Designing a minibinder against a bacterial DUF938 protein

A tryptophan on a helix is the landmark of this binding site, which also takes in the edge of a beta sheet and the helices and loops around it. The target is a bacterial DUF938 domain-containing protein, and the binder is a 65-residue miniprotein. All structures and binding outcomes described here come from computation, not measurement.

Target sequence: MTEKRHAPATERNRDAILDVLKDHLPAHGQVLELASGTGQHAVYFAPRLAPRIWQPSDLMADNIASISAWTKEMPCETLRDPIRLDASDPAWADGLLKSSPTITAITAINLIHISLGP

Starting binder sequence: KPIVIIYDEKDEFYLPFDINKPEDKPMAKIAKRAIRFLRKQGEPVTIIYIKKNGEVIEINIPKKN

Structure prediction before any mutation:
């Protein structure tokens, strides 16, 4: 609970982003969220986009803790626990091809802190 | 049809996007990797790019050979 972090930009942009997600996301499947950050988008989007499965992810342990704290405060059957994932790793998705349900969408929202290799 | 949604307040996404060309912007690199992951499923991929001014751009990436 006390590990929650807040990013004010999340509150400013979430409704505009949600409108686009509703218009464009496949109706079924799993949405993988790269670099979920604080988790504020995940807990906002997941219940509003059901029955799609929302999968948060982040590289940083502090962010994983924040996402987990948000999901415990705002539980949602279609929101999964966060996974540790380095989007800058060229092999980042090798184990995800057999995900269930199939990943049909990937979001990349405000990834300004991610350092990329070659 | 698989979709990559990009929102970038820093305007780091480089247009016109070309899946076959190298890129130096961090968001574009991440987007390319996400597109390649989804293309392994054998279907074309749509990019939905949301600009900081609210404009939405749709880019279609044909399926992998």
């Amino acid at each position: 609970m006390t590990e929650k972090r807040h990013a004010p930009a999340t509150e400013r942009n979430r409704d505009a982003i949600l409108d686009v997600l509703k218009d464009h996301l496949p109706a079924h499947g799993q949405v993988l969220e790269l670099a979920s950050g604080t988790g504020q988008h995940a807990v906002y989007f997941a219940p509003r986009l059901a029955p799609r499965i929302w999968q948060p992810s982040d590289l940083m342990a502090d962010n994983i803790a924040s996402i987990s704290a948000w999901t415990k405060e705002m539980p949602c059957e279609t929101l999964r626990d966060p996974i540790r994932l380095d989007a800058s790793d060229p092999a980042w998705a090798d184990g995800l091809l057999k995900s269930s349900p199939t990943i049909t969408a990937i979001t990349a929202i405000n990834l300004i802190h991610i350092s990329l290799g070659p | 049809k698989p979709i990559v949604i990009i929102y970038d307040e820093k305007d780091e996404f480089y247009l016109p996007f070309d899946i076959n060309k190298p890129e130096d912007k961090p968001m574009a690199k991440i987007a390319k990797r996400a597109i390649r992951f989804l293309r392994k499923q054998g279907e074309p991929v749509t990019i939905i790019y949301i600009k900081k001014n609210g404009e939405v751009i749709e880019i279609n990436i044909p399926k992998k050979n």

At the outset, binder residues I3, I5 and Y7 on the first strand form backbone hydrogen bonds with target T104, I106, A108 and N110. The binder's helix lies across the region around target W92, and its second strand meets target I17, V20 and H24. Each round mutates the current lead, meaning the best binder so far, and is judged against it. Mutations are carried forward only when predicted binding improves.

Round 1 makes V4W in the first strand, and the variant underperforms in silico. The valine only grazes target I106, whereas the tryptophan rests against I106 and A108. Binder E9 gains a salt bridge to target R12, but binder I5, K10 and A34 lose target T107, I112 and I106, respectively. The bulky ring may make room for itself at the expense of other contacts.

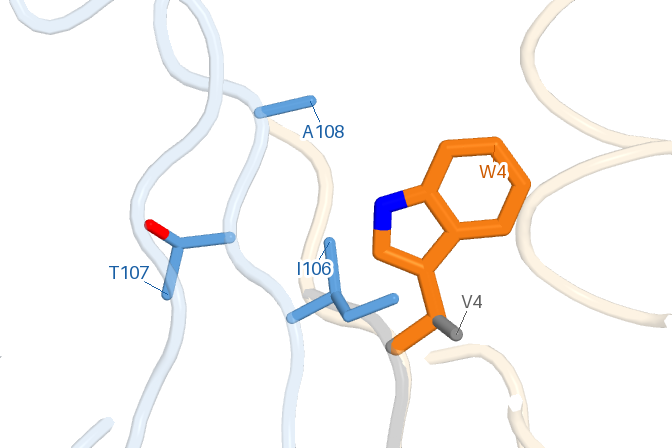
V4W beside target I106, T107 and A108, with the old side chain in gray, the new one in orange and target residues in blue. Dashes in these pictures mark polar contacts in a single prediction; the text follows the consensus of the predictions, so the two can differ.

Round 2 tries E58A in the third strand and gives a poorer predicted binder. The alanine sits against target H24, which the glutamate hardly reaches, but the whole binder shifts. Binder I3 loses target H24, P26 and its backbone bond to T104, while binder T46 now pairs with target I106. The local change does not readily explain this rearrangement.

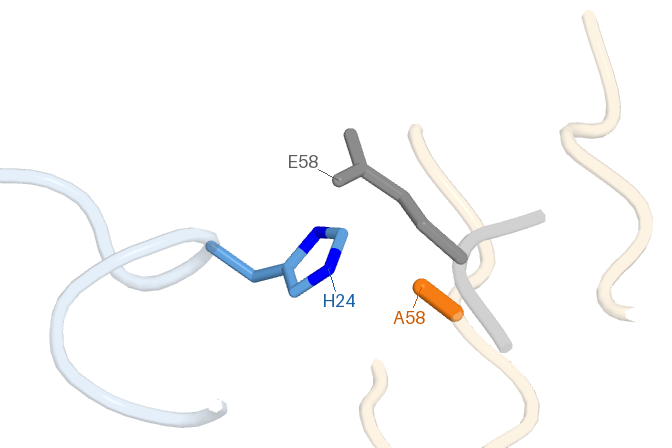
E58A near target H24, with the old binder laid onto the new pose.

In round 3, K29Q in the helix leaves predicted binding essentially unchanged. The lysine just brushes target L116, and the glutamine has no lasting partner, as suits a peripheral position. Binder Y7 loses its packing against target N110 at no evident cost.

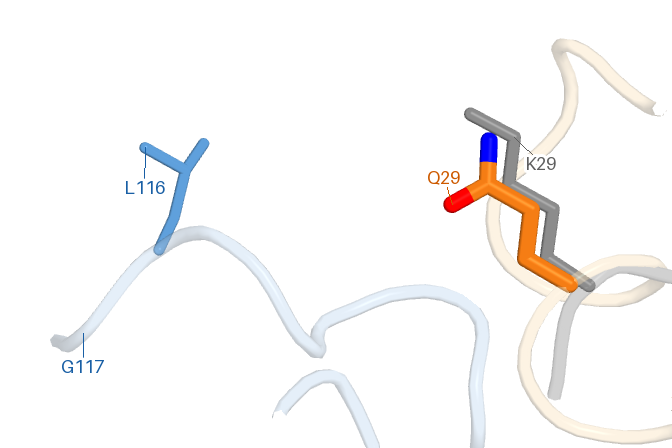
K29Q with target L116 and G117.

Round 4 combines D8N+K10P+K25E+R33W, which is predicted to destabilize the complex. In the helix, binder R33 hydrogen bonds to the backbone of target S88 and lies against S88, P90 and W92. Tryptophan gives up the bond and the W92 contact. The proline loosens a loop contact with target I112, while binder positions 8 and 25 have little or no contact. Either loss could matter, and this round cannot separate them.

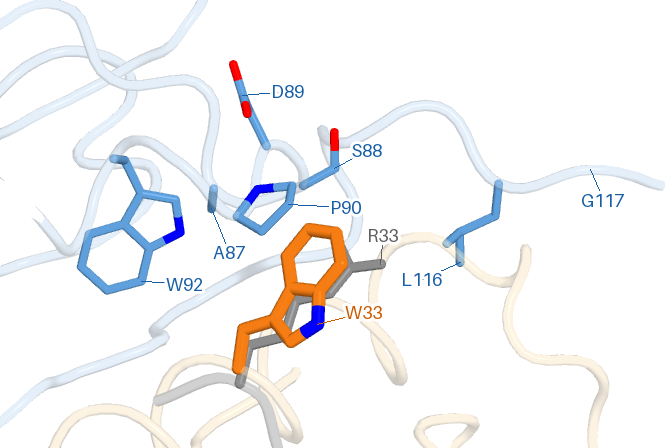
R33W among target residues including S88, P90 and W92.

Round 5 introduces L38F in the helix, and the variant is predicted to bind more tightly. Leucine touches target I103 and I106, and phenylalanine extends this to T104 and A105. The broad nonpolar ring probably covers this stretch more completely. Nearby, binder M27 and I30 trade target L111 for A108 and L34, respectively, and binder Q41 reaches target L97. L38F is carried forward.

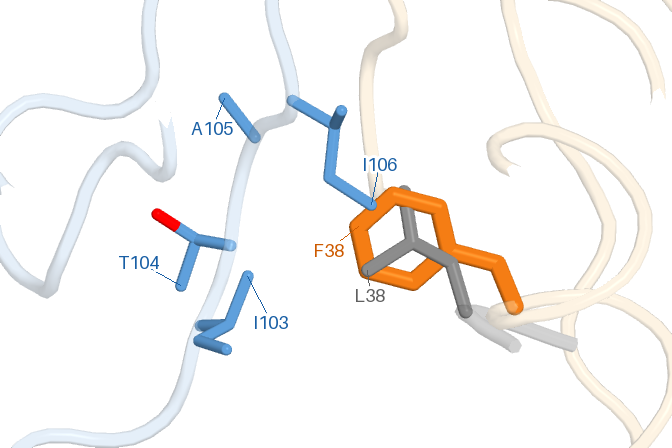
L38F against target I103, T104, A105 and I106.

With I3V+Y14P+I19P+I47L in round 6, predicted binding is improved. Binder V3 lets go of target H24 but retains P26 and the backbone bonds to T104 and I106. Elsewhere, binder V56 gains target V20, while binder I30 and F37 lose target L34 and W92, respectively. Binder positions 14, 19 and 47 make no stable target contact before or after, so the contacts offer little explanation. The prolines might stiffen their loop, but no mutation can be credited alone. All four join the current lead.

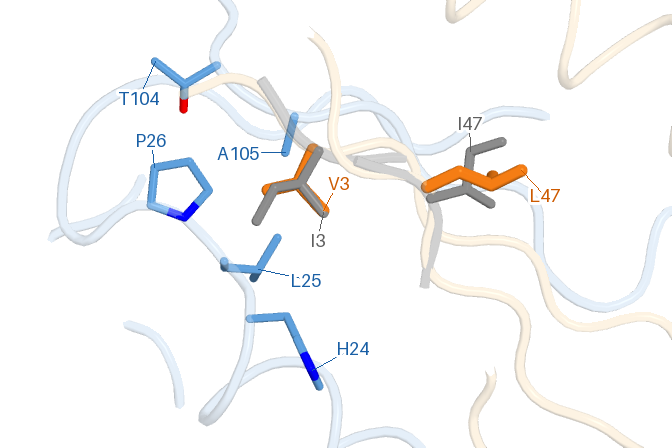
I3V and I47L with target H24, L25, P26, T104 and A105.

Round 7 places P44G in a loop, with no appreciable effect on predicted binding. Neither residue engages the target, and the loop appears to tolerate the extra flexibility of glycine.

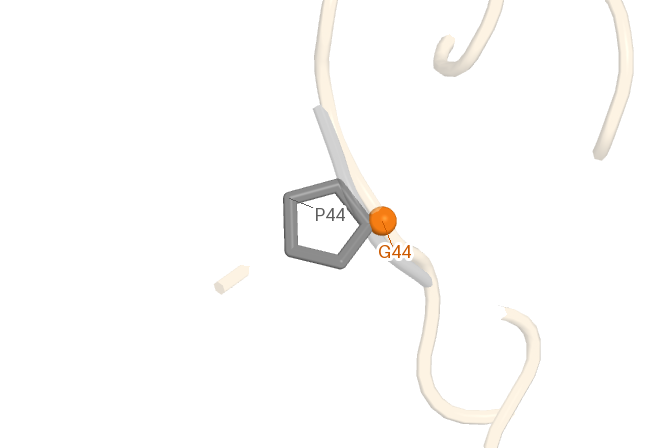
P44G, with no target residue close enough to be drawn.

Round 8 tests V3T, which performs about as well as the current lead in silico. Threonine has valine's branched shape and likewise suits a strand. It preserves the contact with target P26 and the backbone bonds to T104 and I106, so its hydroxyl seems to be accommodated without benefit.

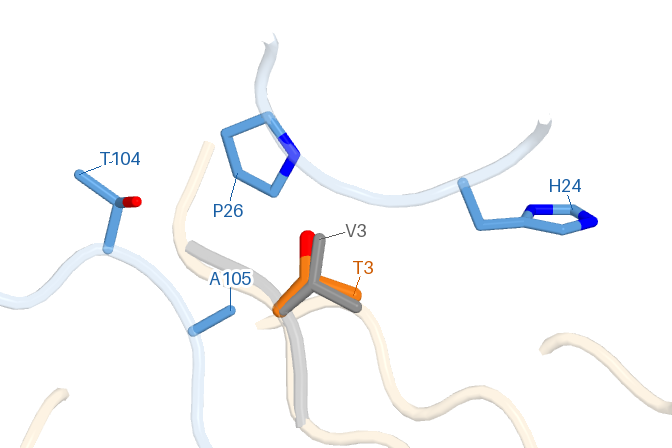
V3T near target H24, P26, T104 and A105.

Round 9 brings R33K, and predicted binding holds steady. The arginine hydrogen bonds to the backbone of target A87 and S88. Lysine forms neither bond but lies against target A87 and W92, and binder F37 also picks up W92. Those hydrogen bonds therefore look dispensable, at least when a long, positively charged side chain remains.

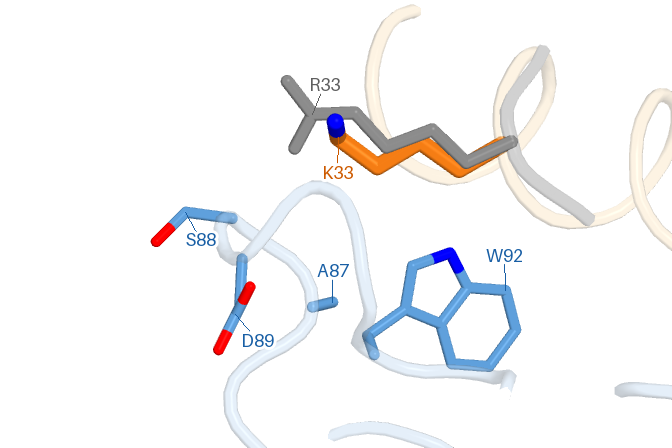
R33K beside target A87, S88, D89 and W92.

In round 10, E58M yields a comparable predicted binder. Methionine, like glutamate, only skims target H24. Read alongside the alanine of round 2, this suggests that side-chain length matters more here than negative charge.

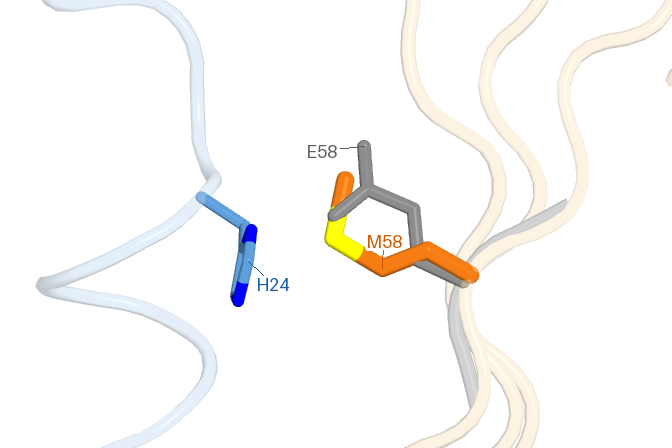
E58M next to target H24.

Round 11 applies E9D+F37M+F38H+E58D, and predicted binding is sharply reduced. Binder M37 keeps the phenylalanine's partners, target A93, L96, L97, I103 and I106, and adds W92. Binder H38 still spans target I103 through I106. Binder D9 exchanges a hydrogen bond to target N13 for contact with N110, binder D58 stays marginal, and binder Q41 loses target L97. With so much contact preserved, the cause may be chemical, such as the cost of burying a polar histidine against nonpolar side chains, although the other mutations may share the blame.

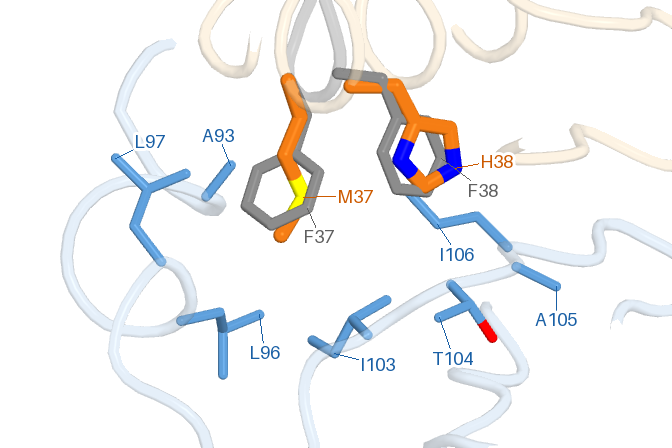
F37M and F38H with target A93, L96, L97 and I103 through I106.

Round 12 makes K1I+I30Q+F38Y+Q41F, giving a much poorer predicted binder. Binder Y38 hydrogen bonds to the backbone of target I103 and moves against L97, abandoning the phenylalanine's packing along I103 through I106. Binder Q30 bonds to the backbone of target A87 and swaps L111 for I114. Binder F41 loses target L97, and binder position 1 remains at the fringe. The new hydrogen bonds plausibly fail to repay the lost nonpolar packing, since polar groups must shed water to form them.

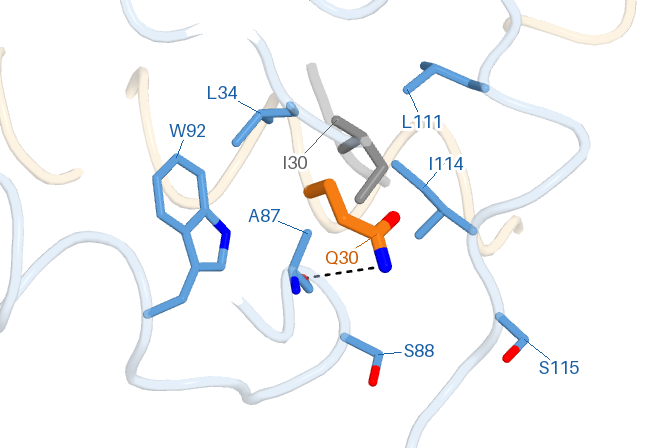
I30Q among target residues including A87, W92, L111 and I114.

Round 13 puts I6Y in the first strand, a change predicted to destabilize the complex severely. Isoleucine has only a glancing contact with target A108, and tyrosine has no steady one. Yet the binder moves, and its V3 loses target P26 and the backbone bonds to T104 and I106, while its F37 slides toward target P90 and A91. Binder I6 may support the fold that holds the pairing strand in place.

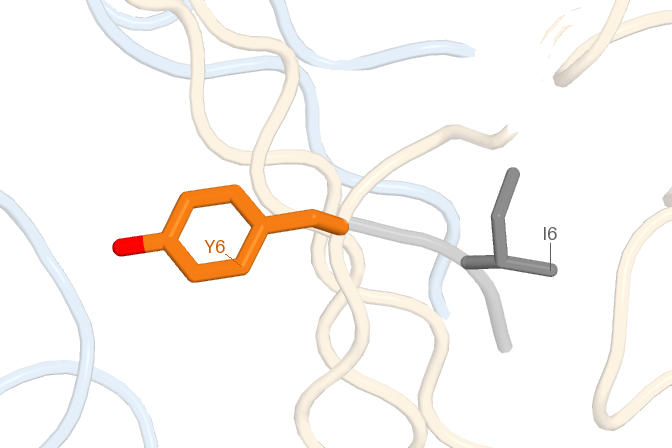
I6Y, with the old binder laid onto the new pose and no target residue near enough to be drawn.

In round 14, K1Q+K10E+F13L+N53S is on a par with the current lead in silico. All four mutations lie in loops. Binder E10 gains target I112 and binder F37 gains target W92, while the other mutated positions have little or no contact. Added contacts need not mean tighter predicted binding.

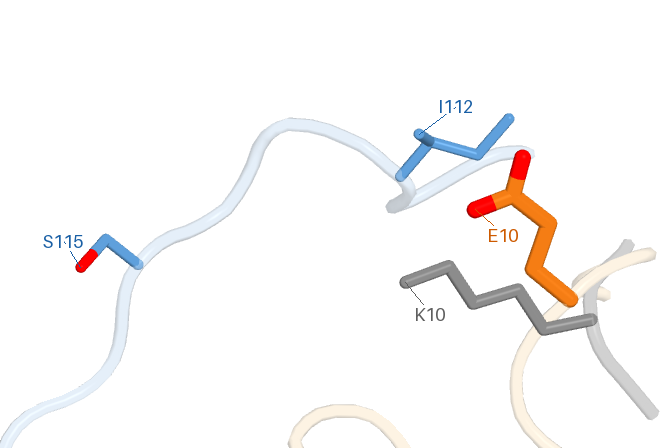
K10E near target I112 and S115.

Round 15 tests V3Y+Y7W+E9T+Q41I, and the variant is predicted to bind far more weakly. Binder Y3 keeps its backbone bonds and adds target H24. Binder W7 still lies against target N13, I17 and I109, but its backbone bond to N110 gives way to simple packing. Binder T9 loses the hydrogen bond to target N13, and binder I41 scarcely reaches target L97. Larger rings at both ends of the strand may strain its pairing, though neither is tested alone.

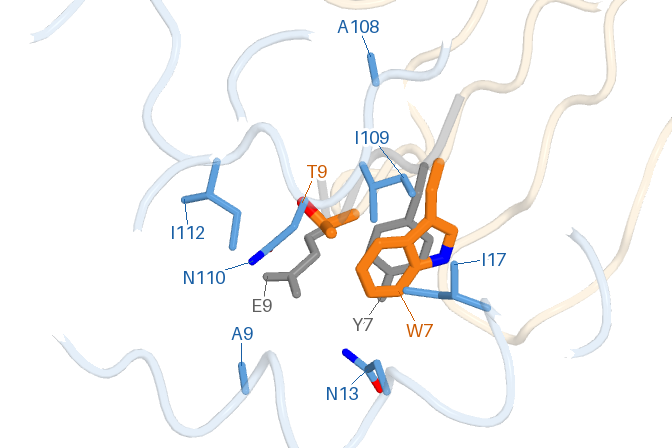
Y7W and E9T with target residues including N13, I17, I109 and N110.

Round 16, K10Q+R33S+F37D+F38L, underperforms in silico. Binder D37 retains only target A93 from the patch that phenylalanine covers, and a carboxylate is a poor match for leucines and isoleucines. F38L undoes the mutation of round 5, giving up target T104 and A105. Binder S33 touches target W92 but lacks the arginine's hydrogen bonds, and binder position 10 stays out of contact. Removing the aromatic pair is the likeliest cause.

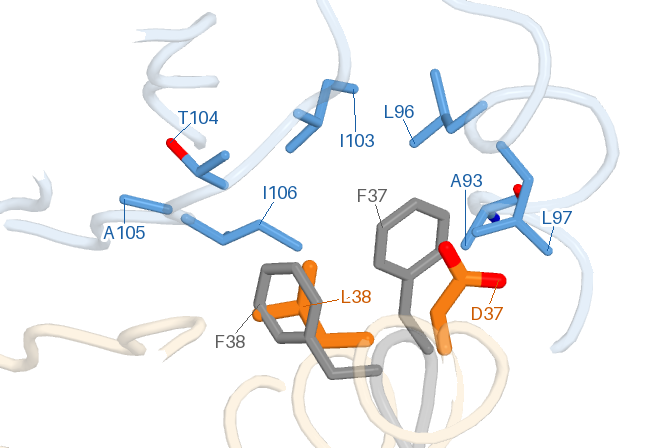
F37D and F38L facing target A93, L96, L97 and I103 through I106.

Round 17 joins E9I+Q41L+I48M+E58Y, and predicted binding is reduced. Binder I9 loses the hydrogen bond to target N13 but gains a backbone bond to N110 and packing against N110 and L111. Binder L41 keeps target L97, binder M48 keeps target H24, and binder Y58 adds a hydrogen bond to that histidine. The interface looks richer, so the contacts do not account for the decline.

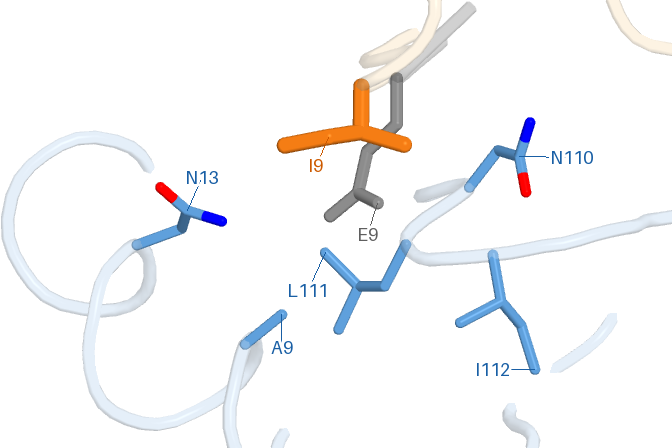
E9I beside target A9, N13, N110, L111 and I112.

In round 18, R33K+F37Y+F38K+I48T underperforms by a wide margin in silico. Binder Y37 hydrogen bonds to the backbone of target P90 and leaves L96, I103 and I106. Binder K38 bonds to the backbone of target I103 but packs only against I106. Binder T48 gains a hydrogen bond to target H24, and binder K33 loses target W92. Because R33K alone is neutral, suspicion falls on the others, especially the polar groups brought into the hydrophobic patch.

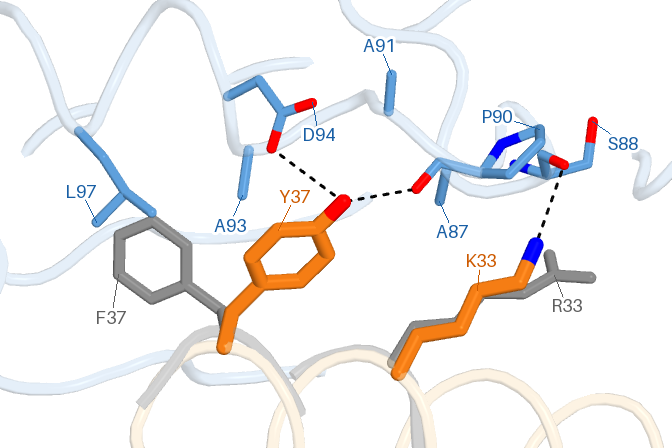
F37Y and R33K with target residues including S88, P90, A93, D94 and L97.

Round 19 makes K1Q+D11G+K32L+K64L, which is predicted to weaken binding greatly. Of the original residues, only binder K1 even brushes the target, at P26, and none of the replacements holds a contact. Nevertheless the binder repositions, its V3 losing the backbone bonds to target T104 and I106 and its F38 moving onto target W92 and A93. Contacts at the mutated sites do not explain this, and an indirect effect on the binder's shape is possible.

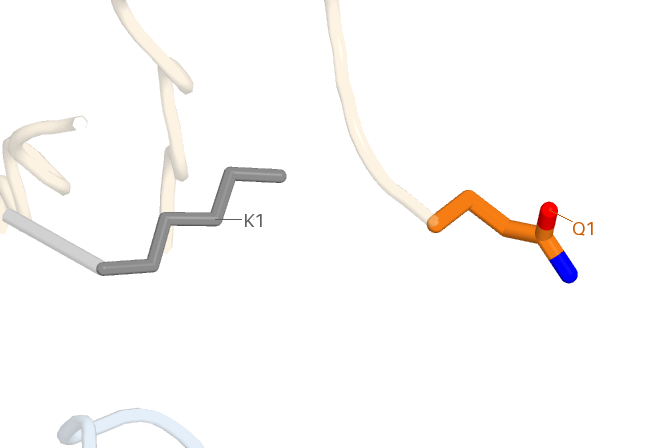
K1Q, with the old binder superimposed on the new pose and no target residue within drawing range.

The best design overall is the lead from round 6, carrying I3V+Y14P+I19P+L38F+I47L. It is a far better predicted binder than the starting design, and its interface is modelled with confidence.

Final binder sequence: KPVVIIYDEKDEFPLPFDPNKPEDKPMAKIAKRAIRFFRKQGEPVTLIYIKKNGEVIEINIPKKN

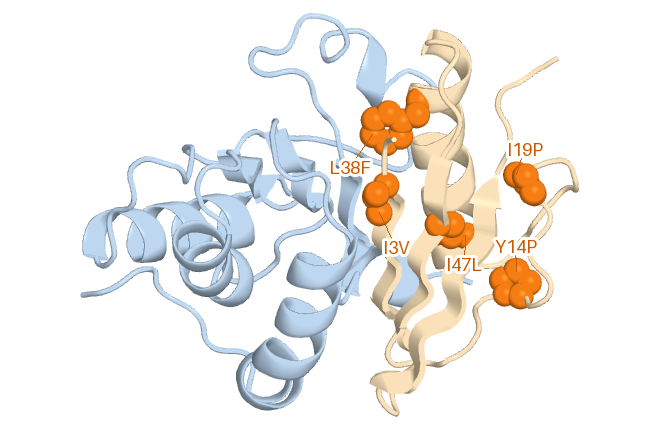
The whole final complex, with the target in pale blue, the binder in pale orange and side chains that differ from the start as orange spheres.

The predictions favor a binder that extends the target's sheet, with binder positions 3, 5 and 7 hydrogen bonded to the backbone of target T104, I106, A108 and N110. A small branched residue, valine or threonine, serves at position 3. The best design places its I5 against target L21 and L25 and its Y7 against target N13, I17 and I109. Binder E9 bonds to target N13, and binder I48, I50 and V56 cover target H24 and V20.

On the helix, the predictions favor nonpolar packing. The clearest case is phenylalanine at binder position 38, lying along target I103 through I106. Beside it, binder F37 covers target A93, L96 and L97, and binder I30 meets target A87 and L111. Either arginine or lysine suits binder position 33, next to target W92.

The changes to avoid are polar or charged residues at binder positions 37 and 38, although that evidence comes from combined mutations, along with large aromatics at positions 4 and 6 and alanine at position 58. Extra hydrogen bonds are no guarantee of a gain, and every variant that shifts the binder and unpairs its position 3 is predicted to bind more weakly.